Changing the CDR3 of a nanobody against flagellar protein FliL

The starting nanobody sat with its CDR3 paired along a strand of FliL, a flagellar protein from Enterobacteriaceae, and its framework against the face of the sheet. All structures and outcomes here were computed predictions, and binding was never measured.

Target: MYIGVTLRLKDEATRARLNEYLPEVRSRLLLLFSRQNAAELSTEAGKQKLIAAIKETLAAPLVAGQPRQVVTDVLYTAFILR

Starting nanobody: QVQLVETGGGLVQPGGSLRLSCTASGFTSGKYFDNWVRQAPGKGLEWLSGINYDGSSAYYVDSVKGRFTISRDNAKNTLYLQMNSLQPDDTAVYFCARGDDDFDPGFNIIAYWGQGTQVTVSS

Backbone model:
Amino acid sequence: MYIGVTLRLKDEATRARLNEYLPEVRSRLLLLFSRQNAAELSTEAGKQKLIAAIKETLAAPLVAGQPRQVVTDVLYTAFILR
Amino acid sequence: QVQLVETGGGLVQPGGSLRLSCTASGFTSGKYFDNWVRQAPGKGLEWLSGINYDGSSAYYVDSVKGRFTISRDNAKNTLYLQMNSLQPDDTAVYFCARGDDDFDPGFNIIAYWGQGTQVTVSS
């Protein structure tokens, strides 16, 4: 299973913050992807559910006390369910 | 102030071709990864293609491989999408989008987006 994503962000400040904590961002996504069911992801509903989950897992602040991050859109760059 | 402007959209019959252009202005000197994304009526955004800063590597979603070709002309600050064998379900607003030249197909971030150009494929 290989899932590649492209993120559309609210603004440059959000981009800079995600880049500053890139290892944490990658860790959250890898953990989320490891929990996915390939049969469910073969459906349109499953793909949309994962998009919502990606937005939510990245919305949580990277540093305690900071506001929630806004990821406006998630697009699949690659999606392979072997 | 940075700007991406798409042109070349229009009405085309099924099986036809169009070439979209995206002109970048106001960006600092740097290496950028440029992308095409579309939004069909009532649908979400769909990433289609991306190209690295010097054009040496190009990437495509499976649904457009063999039909669409991304290219760039850095002397003109212009990104292109050649679209062939167009079908009605290619009808969408097409956006160009610019990120840093650190593209990872597993994880990519795009901060800059154009306003889009309409492509309509209909008989």

Numbering is sequential along each chain, not an antibody scheme. Binder Gly106, Asn108 and Ile110 made backbone hydrogen bonds along the target strand at Val5 and Leu7, while binder Phe107 lay between that strand and a helix. Binder Asp100 and Asp104 formed salt bridges with target Arg15 and Arg26, respectively. Each design below was compared with its parent, the best design up to that point, and all changes were in the binder.

K31N+I110S scored below the starting design and gave no reliable pose. Binder Lys31 had no stable contact, whereas Ile110 had rested against target Thr6, but the effects of the two changes could not be separated.

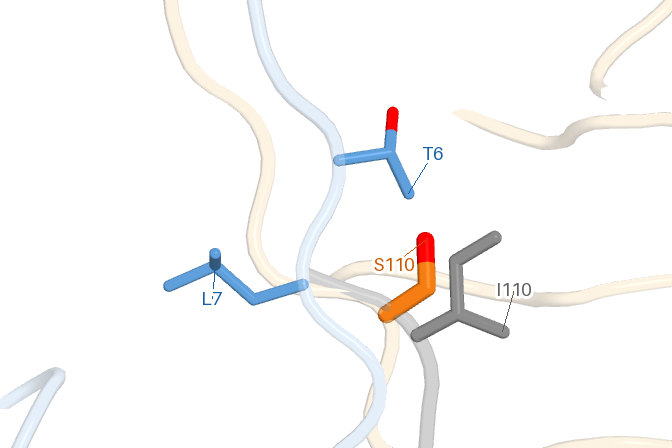
I110S beside target Thr6 and Leu7, with the old side chain gray, the new one orange and target residues blue. Each close-up shows one of several predicted models, with close polar atoms joined by dashes; some don't hold up in repeat predictions, and the text doesn't count them.

F107W+N108G scored far below the parent, and its placement was uncertain. Tryptophan may have crowded the space among target Leu7, Leu22, Val25 and Leu29, or flexible glycine may have loosened the strand pairing.

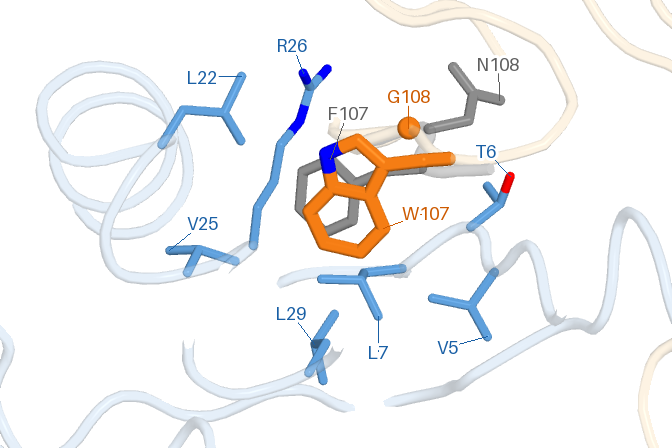
F107W+N108G with target Val5, Thr6, Leu7, Leu22, Val25 and Leu29.

S29F+G106E+N108Y scored far above the parent and replaced it. Binder residue 29 remained without a stable contact. Glu106 and Tyr108 preserved the binder's strand pairing but gave up hydrogen bonds to target Tyr2 and Thr6, with the new tyrosine still lying against Thr6. Target Thr77 traded contact with binder Phe103 for a hydrogen bond to the backbone of binder Pro105. Both new CDR3 residues generally suit strands better than those they replaced, which may have helped.

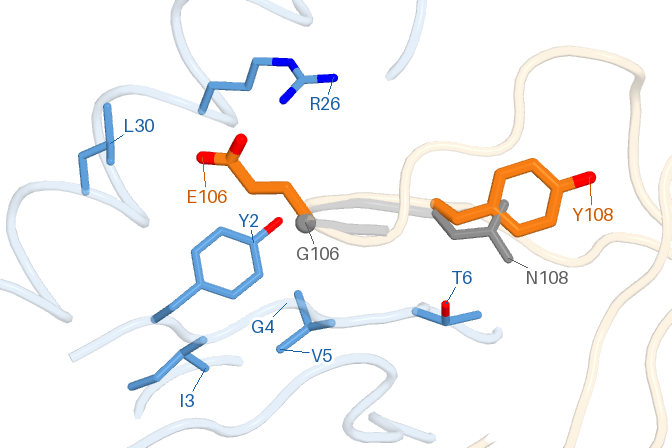
G106E+N108Y with target Tyr2 through Thr6, Arg26 and Leu30.

D100L+I109D came in far below this new parent and could not be placed reliably. Binder Asp100 had only grazed target Arg15, while binder Ile109 had lain against target Leu9 and Arg15. Putting a charge beside that leucine was probably costly, though removing the acid at 100 may also have mattered.

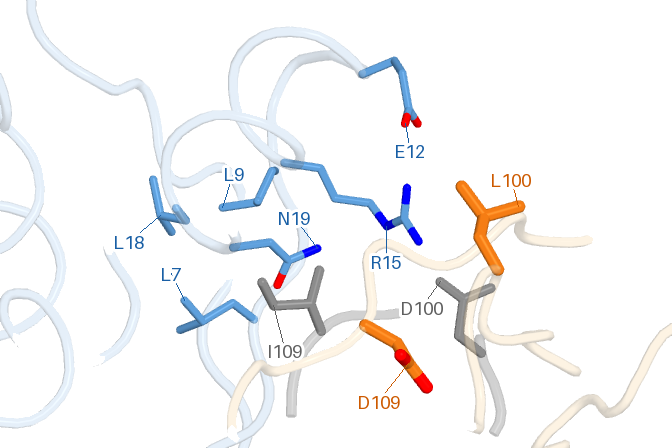
D100L+I109D laid onto the parent's pose, with target Leu7, Leu9, Arg15 and Leu18.

With I110A, the design scored below the parent. Alanine kept the backbone bond to target Leu7 but no longer reached target Thr6, and in this parent that packing may have been useful.

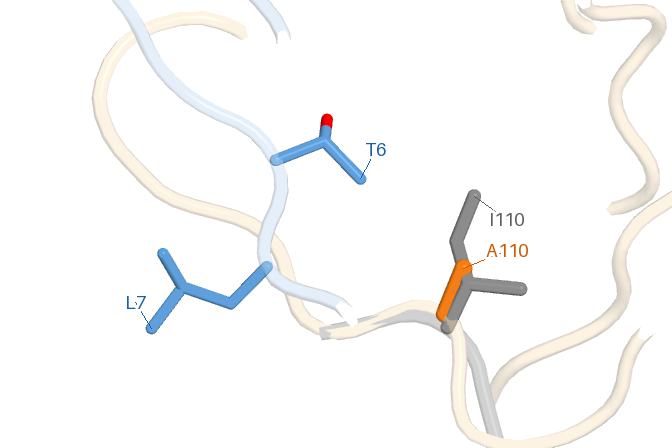
I110A beside target Thr6 and Leu7.

Y108N, a return to the starting residue, scored far below the parent. Asparagine kept the strand pairing and regained its hydrogen bond to target Thr6, and binder Asp100 and Ile110 even picked up contacts, so the contacts did not explain the loss. This single change showed that position 108 mattered in its own right, perhaps because a larger, less polar side chain steadied the paired strand.

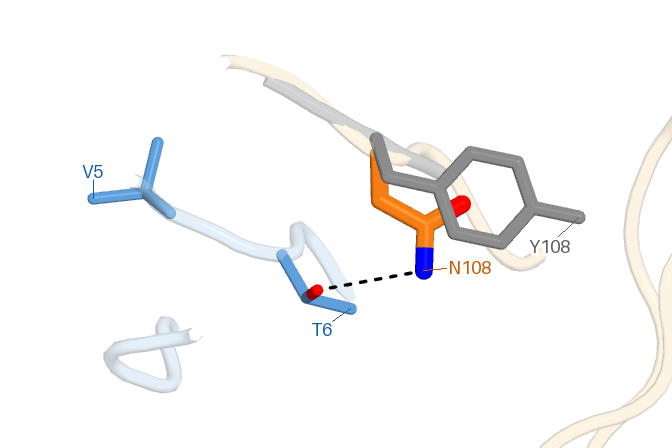
Y108N with target Val5 and Thr6.

K31R+F107L scored above the parent, and both changes were carried forward. Binder residue 31 still had no lasting contact. Leucine at 107 stayed against target Leu7 and Leu22 but exchanged Val25 and Leu29 for Arg26. Further along, binder Ile110 added a backbone bond to target Leu9, and binder Ala111 met target Arg15. The smaller side chain may have let the loop settle along the strand, although its effect was not isolated.

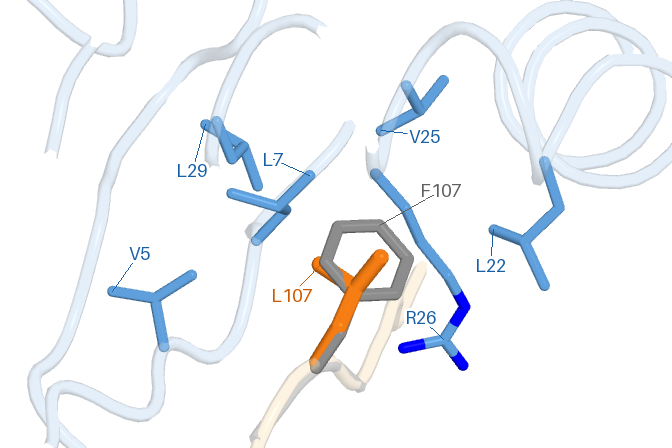
F107L among target Leu7, Leu22, Val25, Arg26 and Leu29.

Y108L scored about level with the parent, so tyrosine stayed. Leucine made the same backbone bonds and also covered target Thr6. Binder Glu106 gained contact with target Tyr2, while binder Trp47 and Ile109 lost touch with target Leu75 and Leu7, respectively. Position 108 apparently needed neither a ring nor a hydroxyl.

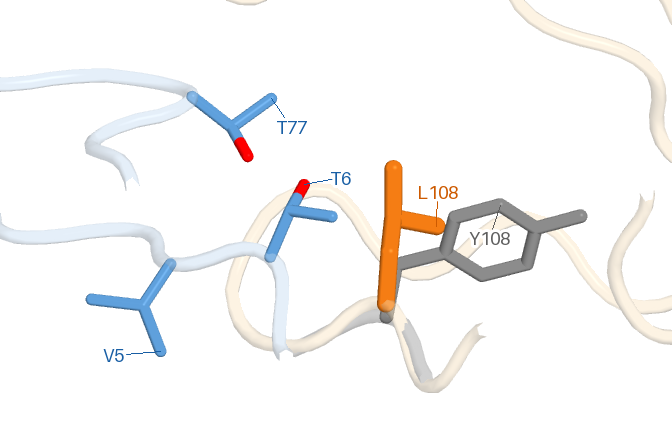
Y108L with target Val5, Thr6 and Thr77.

The design with D34M+I110A fell far below the parent and had no dependable pose. Alanine shortened a side chain that had rested on target Thr6. Binder Asp34 had made no regular target contact, so any harm from methionine may have been indirect, through the shape of the nanobody's loops.

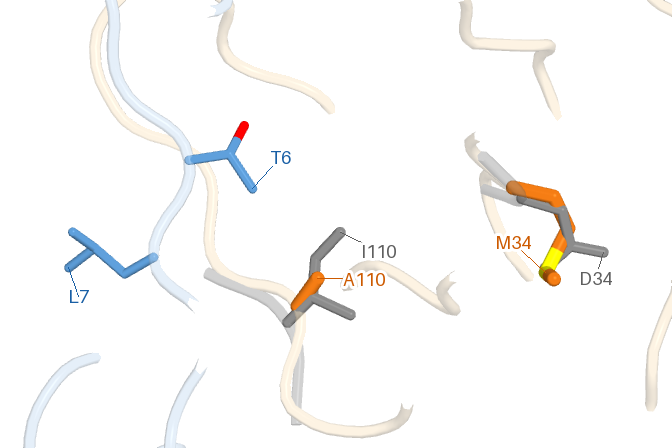
D34M+I110A, with target Thr6 and Leu7 drawn.

E106G+L107F+I110V scored far below the parent, leaving the placement unclear. All three positions lay in the segment that ran along target Val5 to Leu9. Added flexibility at 106, more bulk at 107 and a shorter side chain at 110 could each have disturbed it.

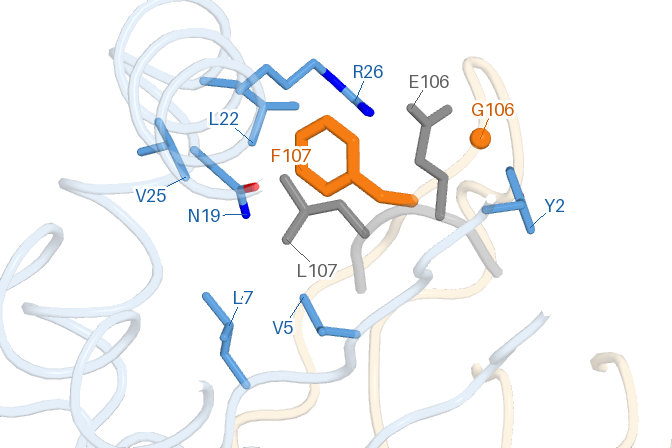
E106G+L107F laid onto the parent's pose, with target Tyr2, Val5, Leu7, Leu22 and Arg26.

For P105Q+E106S, the score was below the parent's. Where binder Pro105 had only brushed the target, glutamine hydrogen bonded to target Thr77 and lay against it and Ala78. Serine kept the backbone bond to target Val5 and added a hydrogen bond to target Arg26. Losing proline's rigidity, or the negative charge near that arginine, may have outweighed these additions.

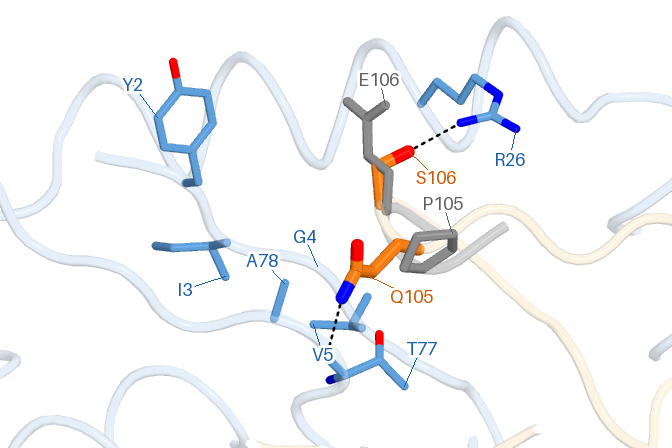
P105Q+E106S with target Val5, Arg26, Thr77 and Ala78.

E106G+L107F+Y108N, which restored the starting CDR3, scored far below the parent. Phenylalanine again reached target Val25 and Leu29, and the hydrogen bonds to target Tyr2 and Thr6 returned, but binder Ile109 lost its packing against target Leu7, Arg15 and Leu18. The drop agreed with the earlier effect of Y108N alone, and suggested that the two retained CDR1 changes were not enough by themselves.

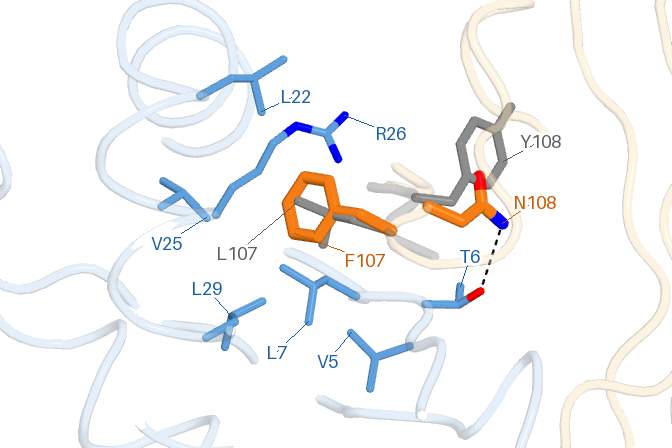
L107F+Y108N with target Thr6, Leu7, Leu22, Val25, Arg26 and Leu29.

E106I+L107F+Y108N also landed far below the parent. Isoleucine held the backbone bond to target Val5 and reached target Leu30, yet binder Ile109 lost the same contacts as in the previous design. A strand-favoring residue at 106 was evidently not enough when phenylalanine and asparagine followed it.

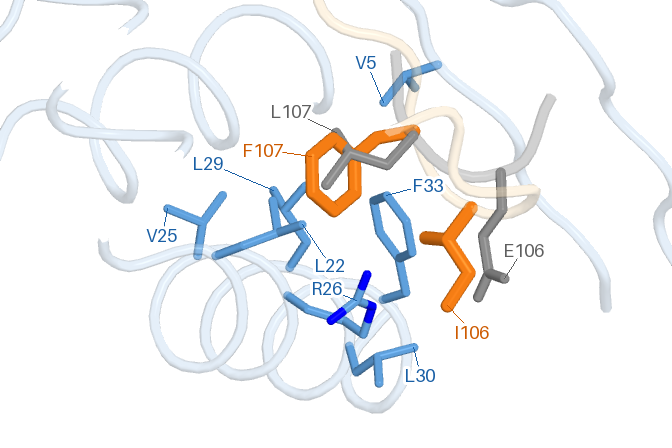
E106I+L107F with target Val5, Leu22, Arg26, Leu29, Leu30 and Phe33.

E106P+Y108R+Y112T scored far below the parent, with no trustworthy pose. Proline lacks an amide hydrogen and fits strands poorly, so it may have broken the pairing with target Val5. The design also put a charge at 108 and removed binder Tyr112, which had hydrogen bonded to target Glu12, so no single cause could be assigned.

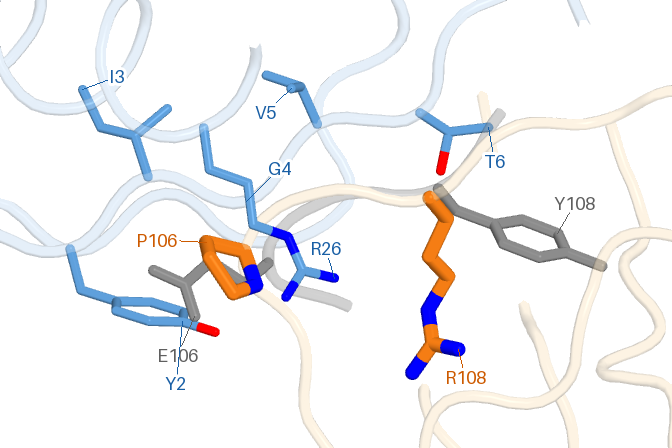
E106P+Y108R with target Tyr2 through Thr6 and Arg26.

P105E+Y108F put the design far below the parent. Phenylalanine kept the tyrosine's contacts, and glutamate lay against target Thr77 and Ala78, with its backbone bonded to Thr77. These contacts offered no clear explanation. Since leucine had been tolerated at 108, replacing the proline seemed the likelier cause, but that change was not tested alone.

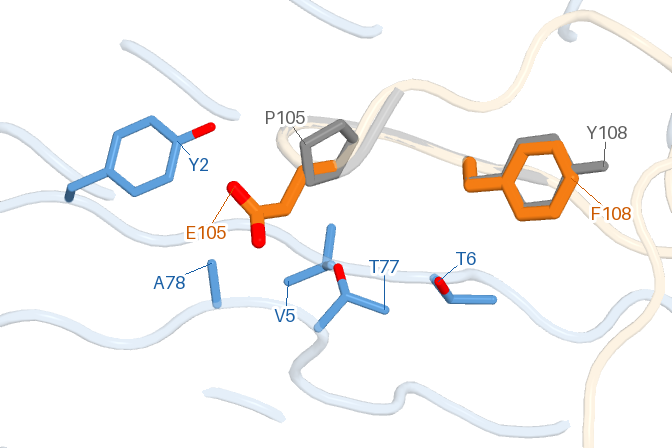
P105E+Y108F with target Tyr2, Val5, Thr6, Thr77 and Ala78.

D100Q+E106M+I110L scored far below the parent. Glutamine gave up the salt bridge to target Arg15, and leucine at 110 lost the backbone bond to target Leu9. Methionine lay against target Arg26 and Leu30, but binder Leu107 came away from Arg26, and binder Ile109 from target Arg15 and Leu18. Removing two acids near target arginines may have loosened the loop's hold on the helices.

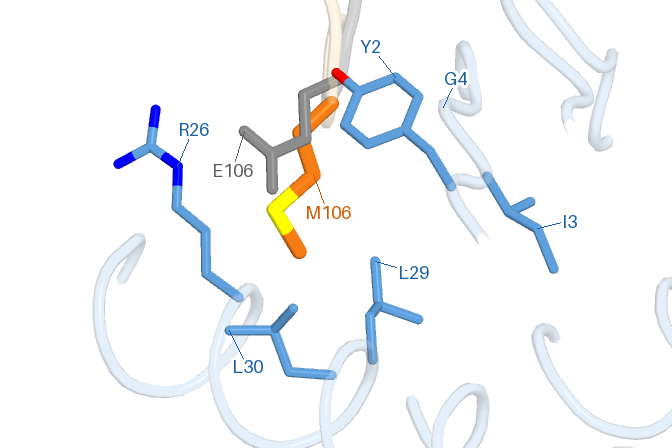
E106M with target Tyr2, Arg26, Leu29 and Leu30.

I110A, now made alone in the parent carrying K31R+F107L, scored above that parent and was kept. Alanine retained the backbone bond to target Leu7 but lost the one to Leu9 and the packing against Thr6. Binder Tyr108 also came off target Thr6, and binder Ile109 off target Leu18, so the contacts did not account for the gain. The same change had hurt before K31R+F107L, suggesting that the preferred size at 110 depended on how the rest of the loop sat.

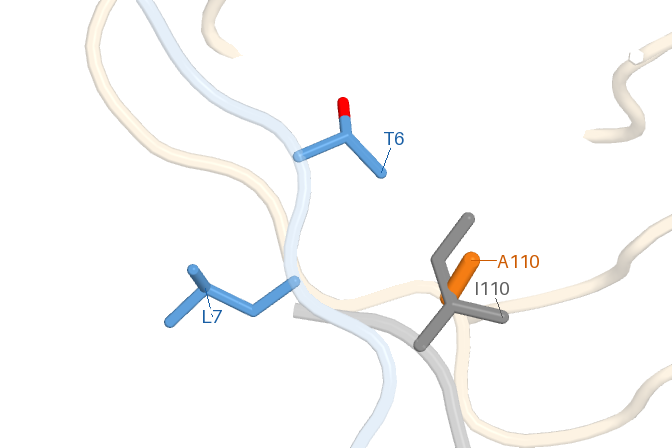
I110A next to target Thr6 and Leu7.

That design, S29F+K31R+G106E+F107L+N108Y+I110A, was the best overall. It scored far above the starting nanobody, and its interface was predicted with confidence.

Final nanobody: QVQLVETGGGLVQPGGSLRLSCTASGFTFGRYFDNWVRQAPGKGLEWLSGINYDGSSAYYVDSVKGRFTISRDNAKNTLYLQMNSLQPDDTAVYFCARGDDDFDPELYIAAYWGQGTQVTVSS

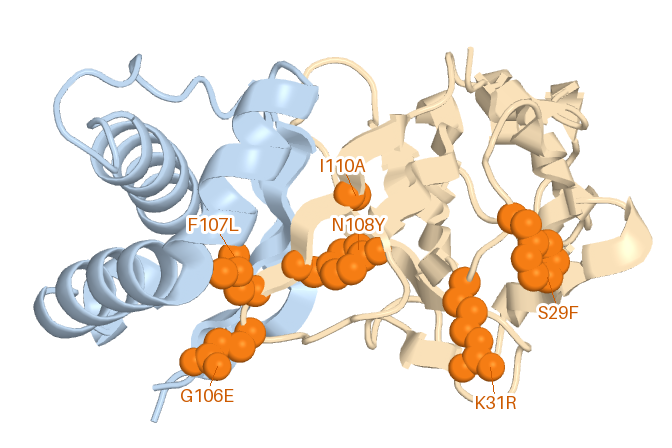
The whole final complex, with the target pale blue, the binder pale orange and side chains that differ from the start as orange spheres.

For this target, the predictions favored a CDR3 that paired its backbone with target Val5 and Leu7 through binder positions 106, 108 and 110. Framework Val37, Leu45, Trp47 and Trp113 supplied a hydrophobic surface around target Leu75. The clearest side chain preference was at binder 108, where tyrosine scored far above asparagine and leucine did about as well as tyrosine. Alanine was preferred to isoleucine at 110 only once K31R+F107L was present.

The other preferences came from combined changes and were less certain. They pointed to proline at binder 105, leucine at 107, a hydrophobic residue such as isoleucine at 109, and acids near the target's arginines, with binder Asp104 and Glu106 both bridging to target Arg26 in the final model. The predictions disfavored designs with glycine or proline in the paired segment, tryptophan at 107, a charge at 108 or 109, or a replacement for binder Asp34 or Asp100. Extra contacts alone were a poor guide to which design scored higher.